# Mutations in a minibinder against a Vibrio LysM-like protein

The binder covers a surface of helices and loops on a Vibrio LysM-like peptidoglycan-binding domain-containing protein, where nonpolar side chains lie among serines and charged residues. The 77-residue minibinder meets this surface with two helices. All outcomes are predictions drawn from modeled target–binder complexes, and neither structures nor binding are measured.

Target sequence: MITGIAPSDISLTPLPQPKRIHYMVKVGDTLSGIFAQLVVPYSILQQILSVDLDHLQLDMIQPGEELELVMNDMGQLSRLIYRMSLVEKAIYTRENDGSFSYEFQEISGEWREILFSGEINGSFSVSARRVGLTSGQVANITQVMKDKIDFSRSLRAGDRFDIFVKQQYLGEHNTGNSEIKAISFKLAKGEVSAFLAEDGRFYDRAGNSLERSFNRYPVDKAYRRITSSYADF

Starting binder: MEREREREEEREEDREEAKYLKMALYFLELIHNFFFESYDKYSPEEKEEYDEFADIIMLIRGELEEELEELEERMKR

Here is the predicted structure of the unmutated complex.
Amino acid sequence: MITGIAPSDISLTPLPQPKRIHYMVKVGDTLSGIFAQLVVPYSILQQILSVDLDHLQLDMIQPGEELELVMNDMGQLSRLIYRMSLVEKAIYTRENDGSFSYEFQEISGEWREILFSGEINGSFSVSARRVGLTSGQVANITQVMKDKIDFSRSLRAGDRFDIFVKQQYLGEHNTGNSEIKAISFKLAKGEVSAFLAEDGRFYDRAGNSLERSFNRYPVDKAYRRITSSYADF
Amino acid sequence: MEREREREEEREEDREEAKYLKMALYFLELIHNFFFESYDKYSPEEKEEYDEFADIIMLIRGELEEELEELEERMKR
Repeated sequence: MITGIAPSDISLTPLPQPKRIHYMVKVGDTLSGIFAQLVVPYSILQQILSVDLDHLQLDMIQPGEELELVMNDMGQLSRLIYRMSLVEKAIYTRENDGSFSYEFQEISGEWREILFSGEINGSFSVSARRVGLTSGQVANITQVMKDKIDFSRSLRAGDRFDIFVKQQYLGEHNTGNSEIKAISFKLAKGEVSAFLAEDGRFYDRAGNSLERSFNRYPVDKAYRRITSSYADF
Repeated sequence: MEREREREEEREEDREEAKYLKMALYFLELIHNFFFESYDKYSPEEKEEYDEFADIIMLIRGELEEELEELEERMKR
């Protein structure tokens, strides 16, 4: 423990911090345009895209998503982070030999079952949003039920709906990932419903398949809020 | 061989279509959110006009989301 070095002999100069650039993807952006705007050489983009040929994550970049670029002390891009959701990101890291490596990180969230119940007051989309369904969930429900319900003309004020959903949470935060399990509308003329089966299709109560009614992760996660303090972690 | 070029050209076309669908979906969401956030301030006449419009937009969005999902599955092959 004993050295002749006093604490004041230790350098007090702050260590350089890597420069971090947070870029929110805009409508009409291209990766090459973004890299040019941020003064990152095109050759670096090509190296990253070469690695991404096996993963195809950067081909799916959307407005409202975030890119984080980390520059080393020499001003070279050391890391590109593509943040797809609160729980999913793709990381492209520059290695010592100048090549890039790929990593996908996913944080495990909890799936919770939620029943959204409501009453038609105005349009279905407004009524459903009022009880907490997202825009993407409303679109999915409307698509599933389009051959059973004329949403523009058949609903009356006071008609009821019940939507059974599994939603993913990270702590108290909704990640935007969800799966609609059951849909029920109680109309004056009777109940109209749809249920998600193991094959990923919706069926009515009689067991008839509803065409083109595949329920996957809604595109909501691709259109989540543009700015988030989580982008800093 | 031209087969590798043709396959890459088909993948490029799929990527372009997917990009176009995502842009359309983004604008539809913006339009819908704008109407939803303003809805309670509208007159009864304005609400009636927007109720029909909002549900039609949701039908279109649902169709486009389904197309995008099918396209993305194709691109993984």

Each trial mutates the incumbent, the best binder so far.

## Trial 1: E63A

E63, in binder helix 2, hydrogen-bonds to target Q143 and forms salt bridges with K146 and R212. With alanine, predicted binding is weaker. No reliable pose emerges, so the lost polar contacts are only a possible cause.

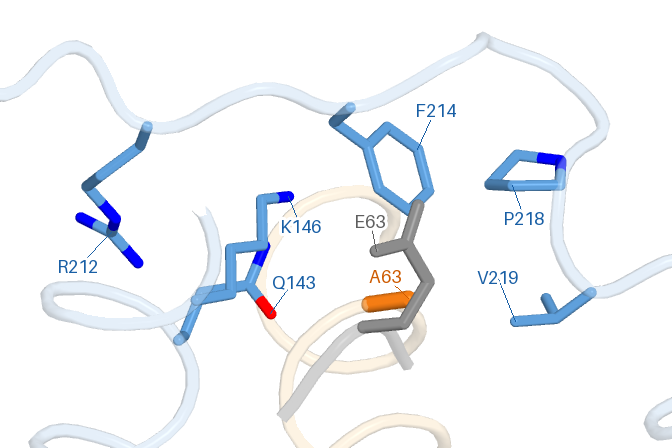
E63A is shown with the old side chain gray, the new one orange, and target residues including Q143, K146 and R212 blue. Here and below, any dashes link polar atoms that lie close in one sampled model; the description keeps to bonds found in a majority of the models.

## Trial 2: N33D

N33, in helix 1, hydrogen-bonds to target R129. Aspartate leaves predicted binding about the same, and the mutation is dropped. The pose shifts and D33 forms a salt bridge with R129, apparently worth no more than the neutral bond.

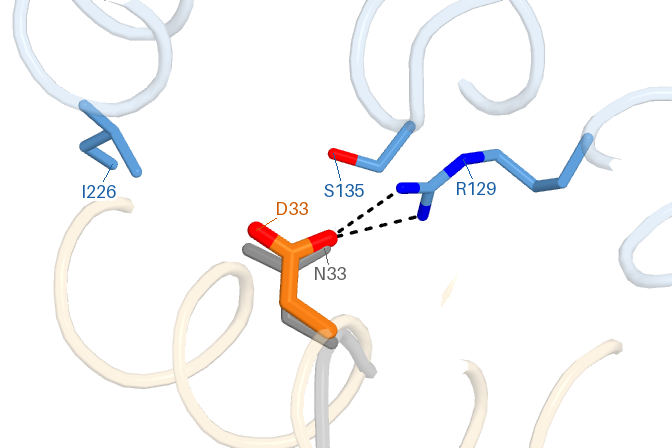
N33D is shown with target R129, S135 and I226.

## Trial 3: E70V

E70, in helix 2, only grazes target R212. The valine variant is expected to be a weaker binder. Its placement is uncertain, and so marginal a contact explains little; valine's low helix propensity may contribute.

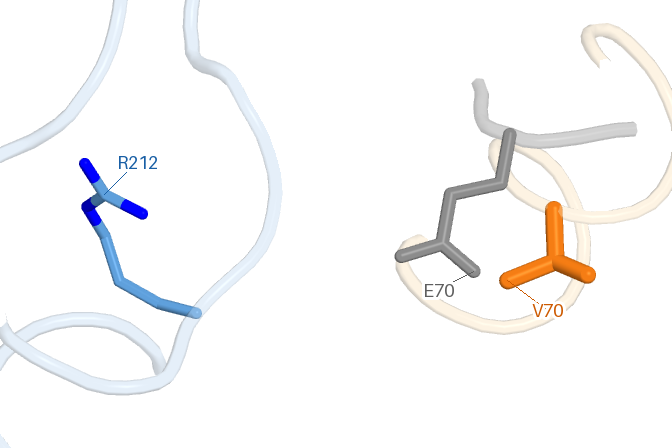
E70V appears beside target R212.

## Trial 4: K22Q

K22, in helix 1, rests against target M60 and Q62. Predicted binding is stronger with glutamine, and this variant becomes the incumbent. In a shifted pose, Q22 keeps the Q62 contact and hydrogen-bonds to the backbone of target I61. Binder A18, K19 and M23 now meet target M60, G28 and V27, respectively, while binder Y26 leaves target P63. The amide probably helps seat the helix against these loops.

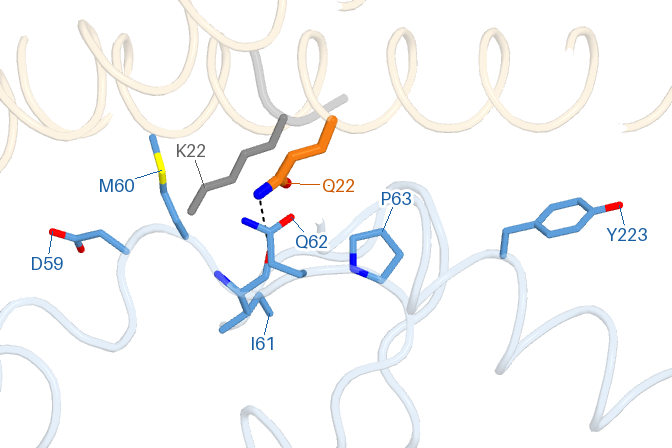
K22Q is shown with target M60, I61, Q62 and P63.

## Trial 5: Y42L

Y42, in a binder loop, has no persistent target contact. The leucine variant is expected to be a stronger binder and is carried forward. L42 also lacks stable contact. Elsewhere, binder H32 gains packing against target R129, binder D55 gains a hydrogen bond to target S125, and binder D51 loses one to target S123. The benefit is presumably indirect.

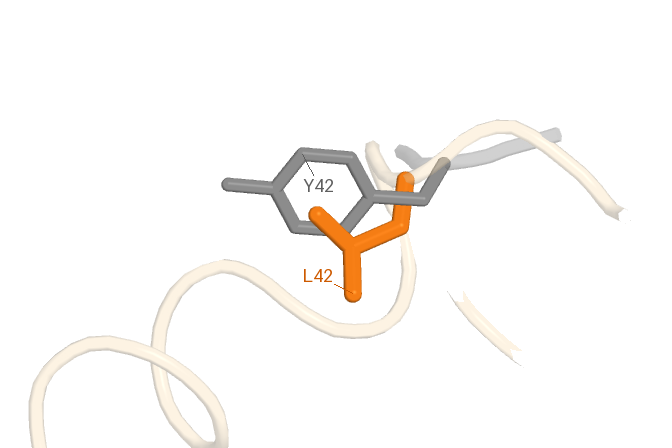
Y42L has no target residue near enough to draw.

## Trial 6: E29Q

E29, in helix 1, hydrogen-bonds to target S135 and lies against V219 and Y223. Glutamine makes predicted binding much weaker. Q29 keeps only the V219 contact, adding a bond to its backbone. Binder H32 gains bonds to target S125 and S135, while binder D55 loses one to S125. These exchanges do not clearly explain so large a loss.

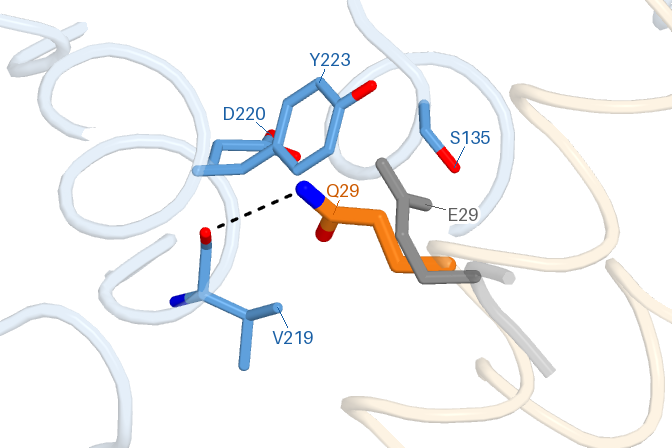
E29Q appears with target S135, V219, D220 and Y223.

## Trial 7: Q22E/K76Y

Binder Q22 bonds to the backbone of target I61 and touches Q62 and P63; binder K76, in helix 2, touches target L56. For the pair, predicted binding is weaker. Y76 adds a bond to the L56 backbone, but E22 hardly reaches the target, and binder K19 takes over the I61 bond. Glutamate's inability to donate a hydrogen bond may matter, although neither mutation is isolated.

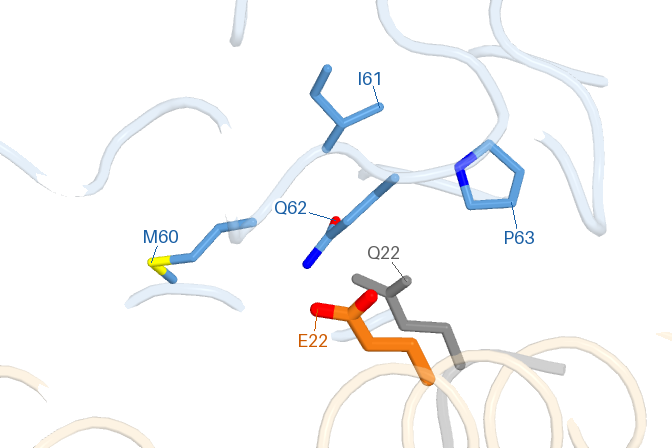
Q22E is shown with target M60, I61, Q62 and P63.

## Trial 8: Y50R

Y50, in helix 2, lies against target V126. The arginine variant is expected to be a much weaker binder. R50 holds no lasting contact, binder H32 loses its bond to target R129, and binder D55 disengages from target F124. An aromatic ring probably covers the nonpolar valine better than a flexible, charged chain.

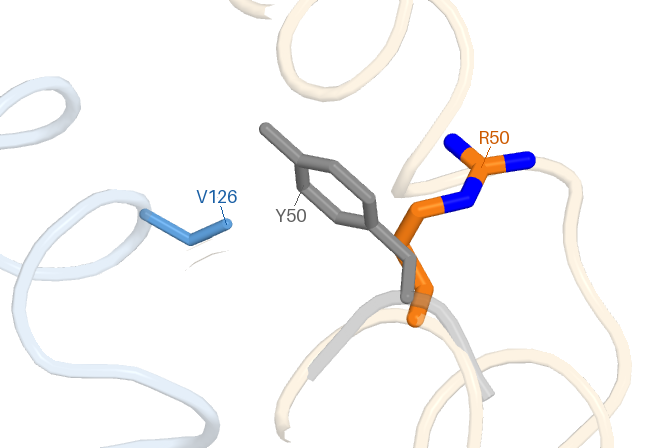
Y50R is drawn with target V126.

## Trial 9: F36V

F36, in helix 1, leans on target R129. With valine, predicted binding is much weaker. V36 still reaches R129, but the pose moves and binder Y50 leaves target V126. The larger ring may be needed to support this patch.

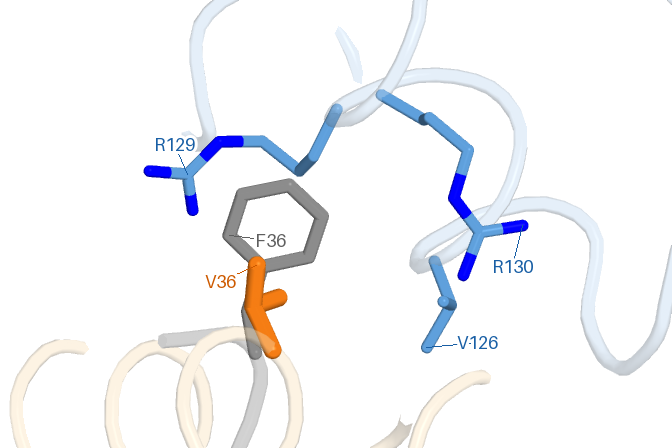
F36V appears with target V126, R129 and R130.

## Trial 10: E63R

In the incumbent, E63 forms a salt bridge with target K146. Reversing the charge leaves predicted binding essentially unchanged, and glutamate stays. R63 merely brushes target Q143. The bridge thus seems dispensable here; the earlier alanine result may reflect its short side chain or the different starting pose.

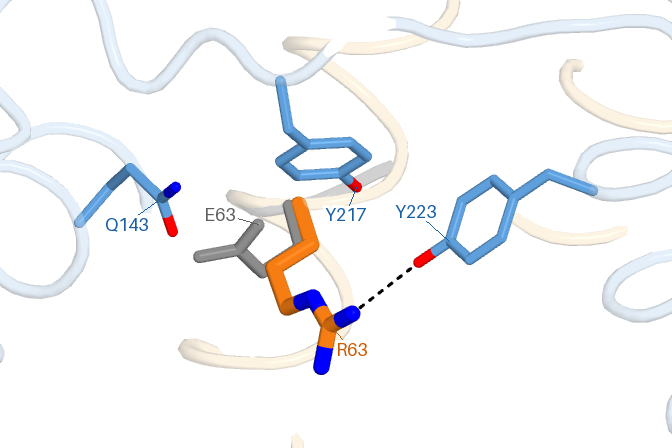
E63R is shown with target Q143, Y217 and Y223, the old binder overlaid on the new pose.

## Trial 11: L68P/M75F

In binder helix 2, L68 and M75 both touch target M60, and M75 also meets target D59. This variant is expected to be a much weaker binder. It cannot be placed reliably. Proline likely disrupts the helix, but its effect cannot be separated from that of the bulkier phenylalanine.

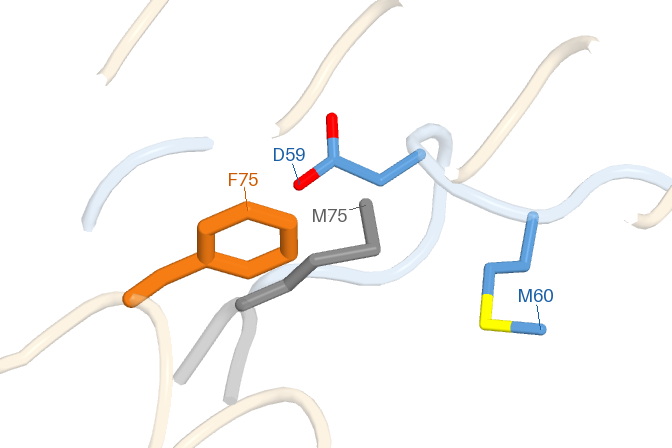
M75F is shown with target D59 and M60, the variant overlaid on the earlier design's pose.

## Trial 12: Y50F/E65M

Binder Y50 covers target V126, while E65, also in helix 2, hydrogen-bonds to target N215. Predicted binding is stronger, and both mutations enter the incumbent. F50 retains the V126 contact, and M65 settles against target F214 and Y217. Binder Y26 gains target V219, and binder H32 shifts its packing from target R129 to S125. Methionine plausibly suits the aromatic patch, though either mutation could supply the gain.

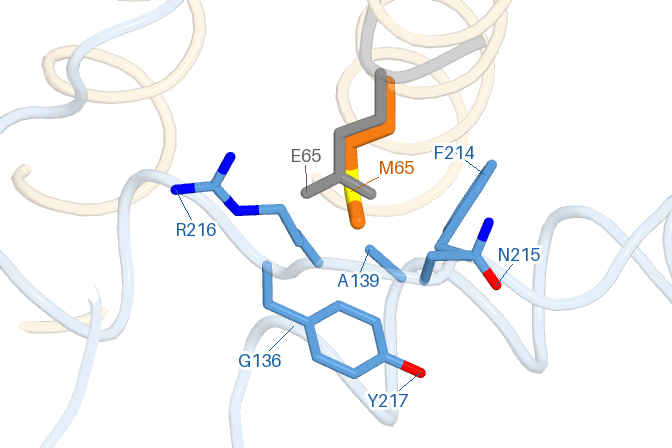
E65M appears with target F214, N215, R216 and Y217.

## Trial 13: D51L

D51, in helix 2, sits against target G122. Leucine gives much weaker predicted binding. No dependable pose is available to explain this, though a small polar residue may fit this target loop better.

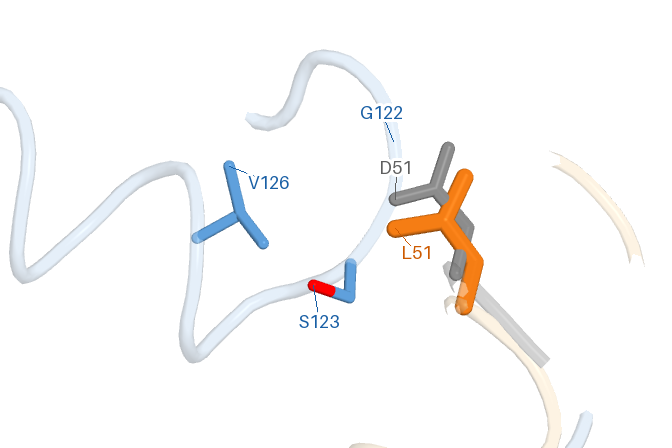
D51L is shown with target G122, S123 and V126, the variant overlaid on the earlier design's pose.

## Trial 14: A54N

A54, in helix 2, lightly touches target S123 and S125. The asparagine variant is expected to be a weaker binder. N54 makes only glancing contacts, while binder H32 loses target S125 and binder F50 loses target V126. The added bulk may displace these neighbors.

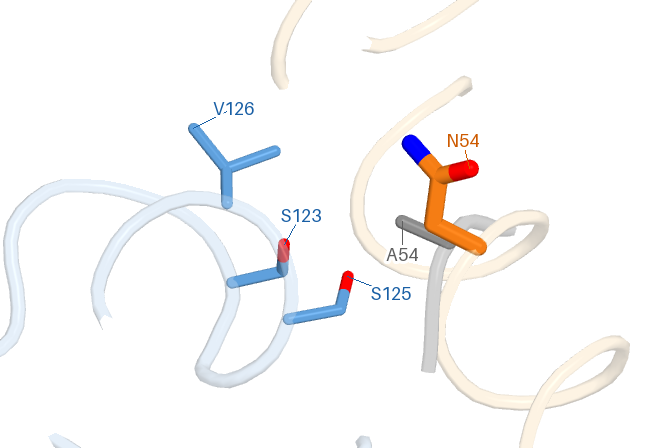
A54N is drawn with target S123, S125 and V126.

## Trial 15: E73R

E73, in helix 2, forms a salt bridge with target R212. Predicted binding is similar with arginine, so the incumbent stands. R73 has no sustained contact, suggesting that this bridge contributes little.

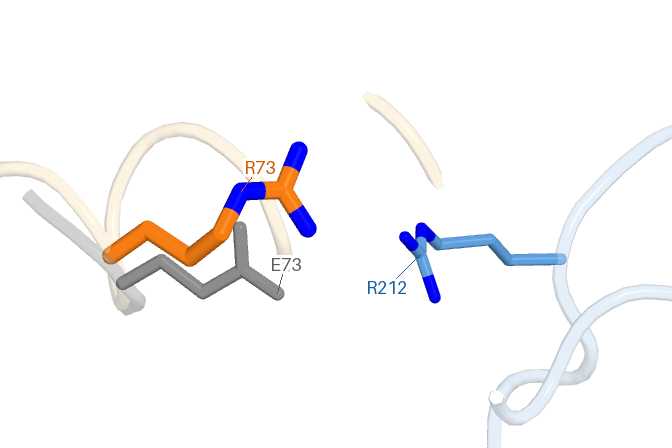
E73R appears with target R212.

## Trial 16: D55H

D55, in helix 2, nestles against target S123, F124 and F151, hydrogen-bonding to the F124 and S125 backbones and the S125 side chain. Predicted binding is weaker with histidine. H55 touches target F151 and S152 but loses those bonds. A compact carboxylate probably suits the backbone amides better.

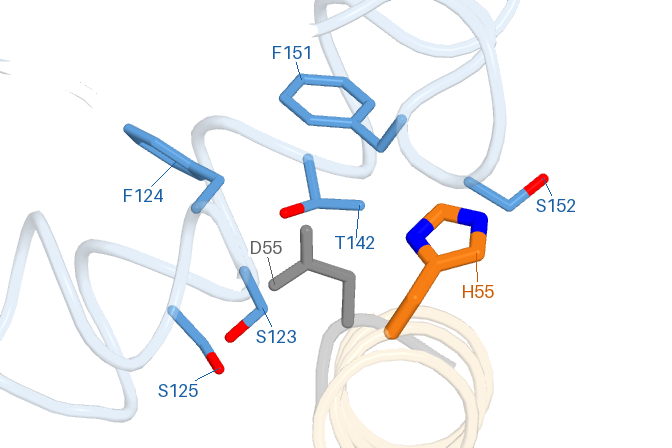
D55H is shown with target S123, F124, S125, F151 and S152.

## Trial 17: F27Y

F27, in helix 1, makes no consistent target contact. The tyrosine variant is expected to bind about as well and is not retained. Despite some contact changes elsewhere, Y27 remains unengaged, so its hydroxyl apparently adds little.

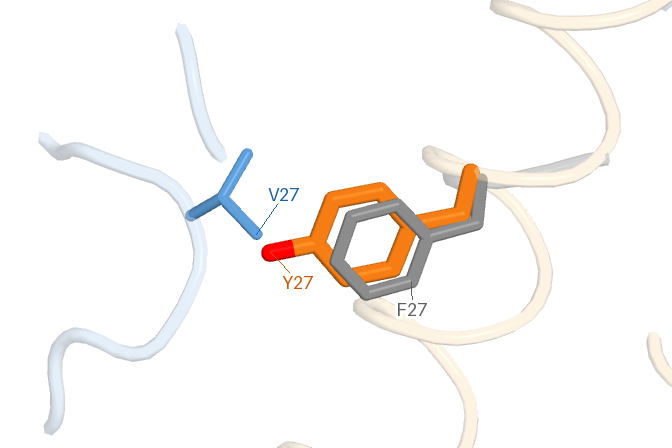
F27Y is drawn with target V27.

## Trial 18: E29K

Binder E29 touches target V219 and bonds to S135 and the backbone of D220, close to that residue's negative charge. Lysine leaves predicted binding about level, and the incumbent remains. K29 loses the S135 bond but bonds to the V219 backbone and forms a salt bridge with D220. That pairing may provide compensation that glutamine cannot.

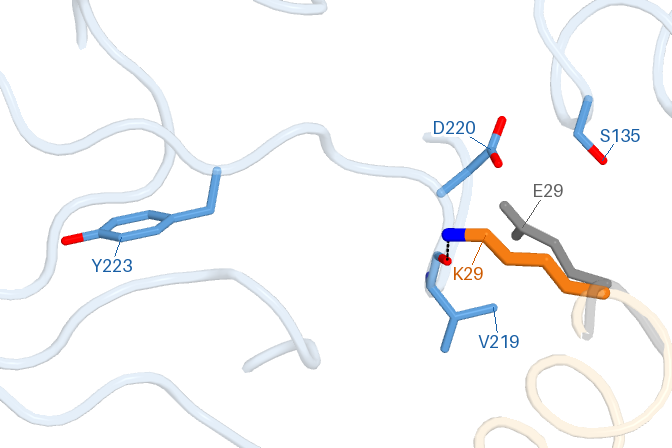
E29K appears with target S135, V219, D220 and Y223.

## The final design and what the target favors

The best design carries K22Q/Y42L/Y50F/E65M. It is expected to be a much stronger binder than the start, and its interface is modeled with confidence.

Final binder: MEREREREEEREEDREEAKYLQMALYFLELIHNFFFESYDKLSPEEKEEFDEFADIIMLIRGELMEELEELEERMKR

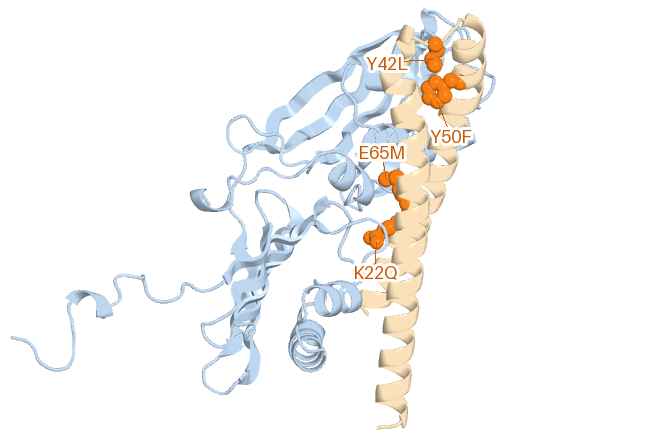
The final complex shows the target in pale blue, the binder in pale orange and the mutated side chains as orange spheres.

The predictions favor nonpolar packing combined with hydrogen bonds to the target backbone. Aromatic residues at binder positions 36 and 50 cover the target's V126 and R129 patch. Binder D55 engages the backbone at target F124 and S125, and binder Q22 does so at target I61. Methionine at binder position 65 appears to suit target F214 and Y217, although it is tested only alongside Y50F. Within the binder, the predictions also favor leucine at loop position 42, aspartate at 51, a small residue at 54, and either glutamate or lysine over glutamine at 29.

Salt bridges from binder positions 33, 63 and 73 appear to offer little predicted advantage. The predictions argue against shrinking binder F36, placing arginine at 50, enlarging residues 51, 54 or 55, and introducing alanine at 63 or valine at 70; proline within helix 2 is probably also best avoided.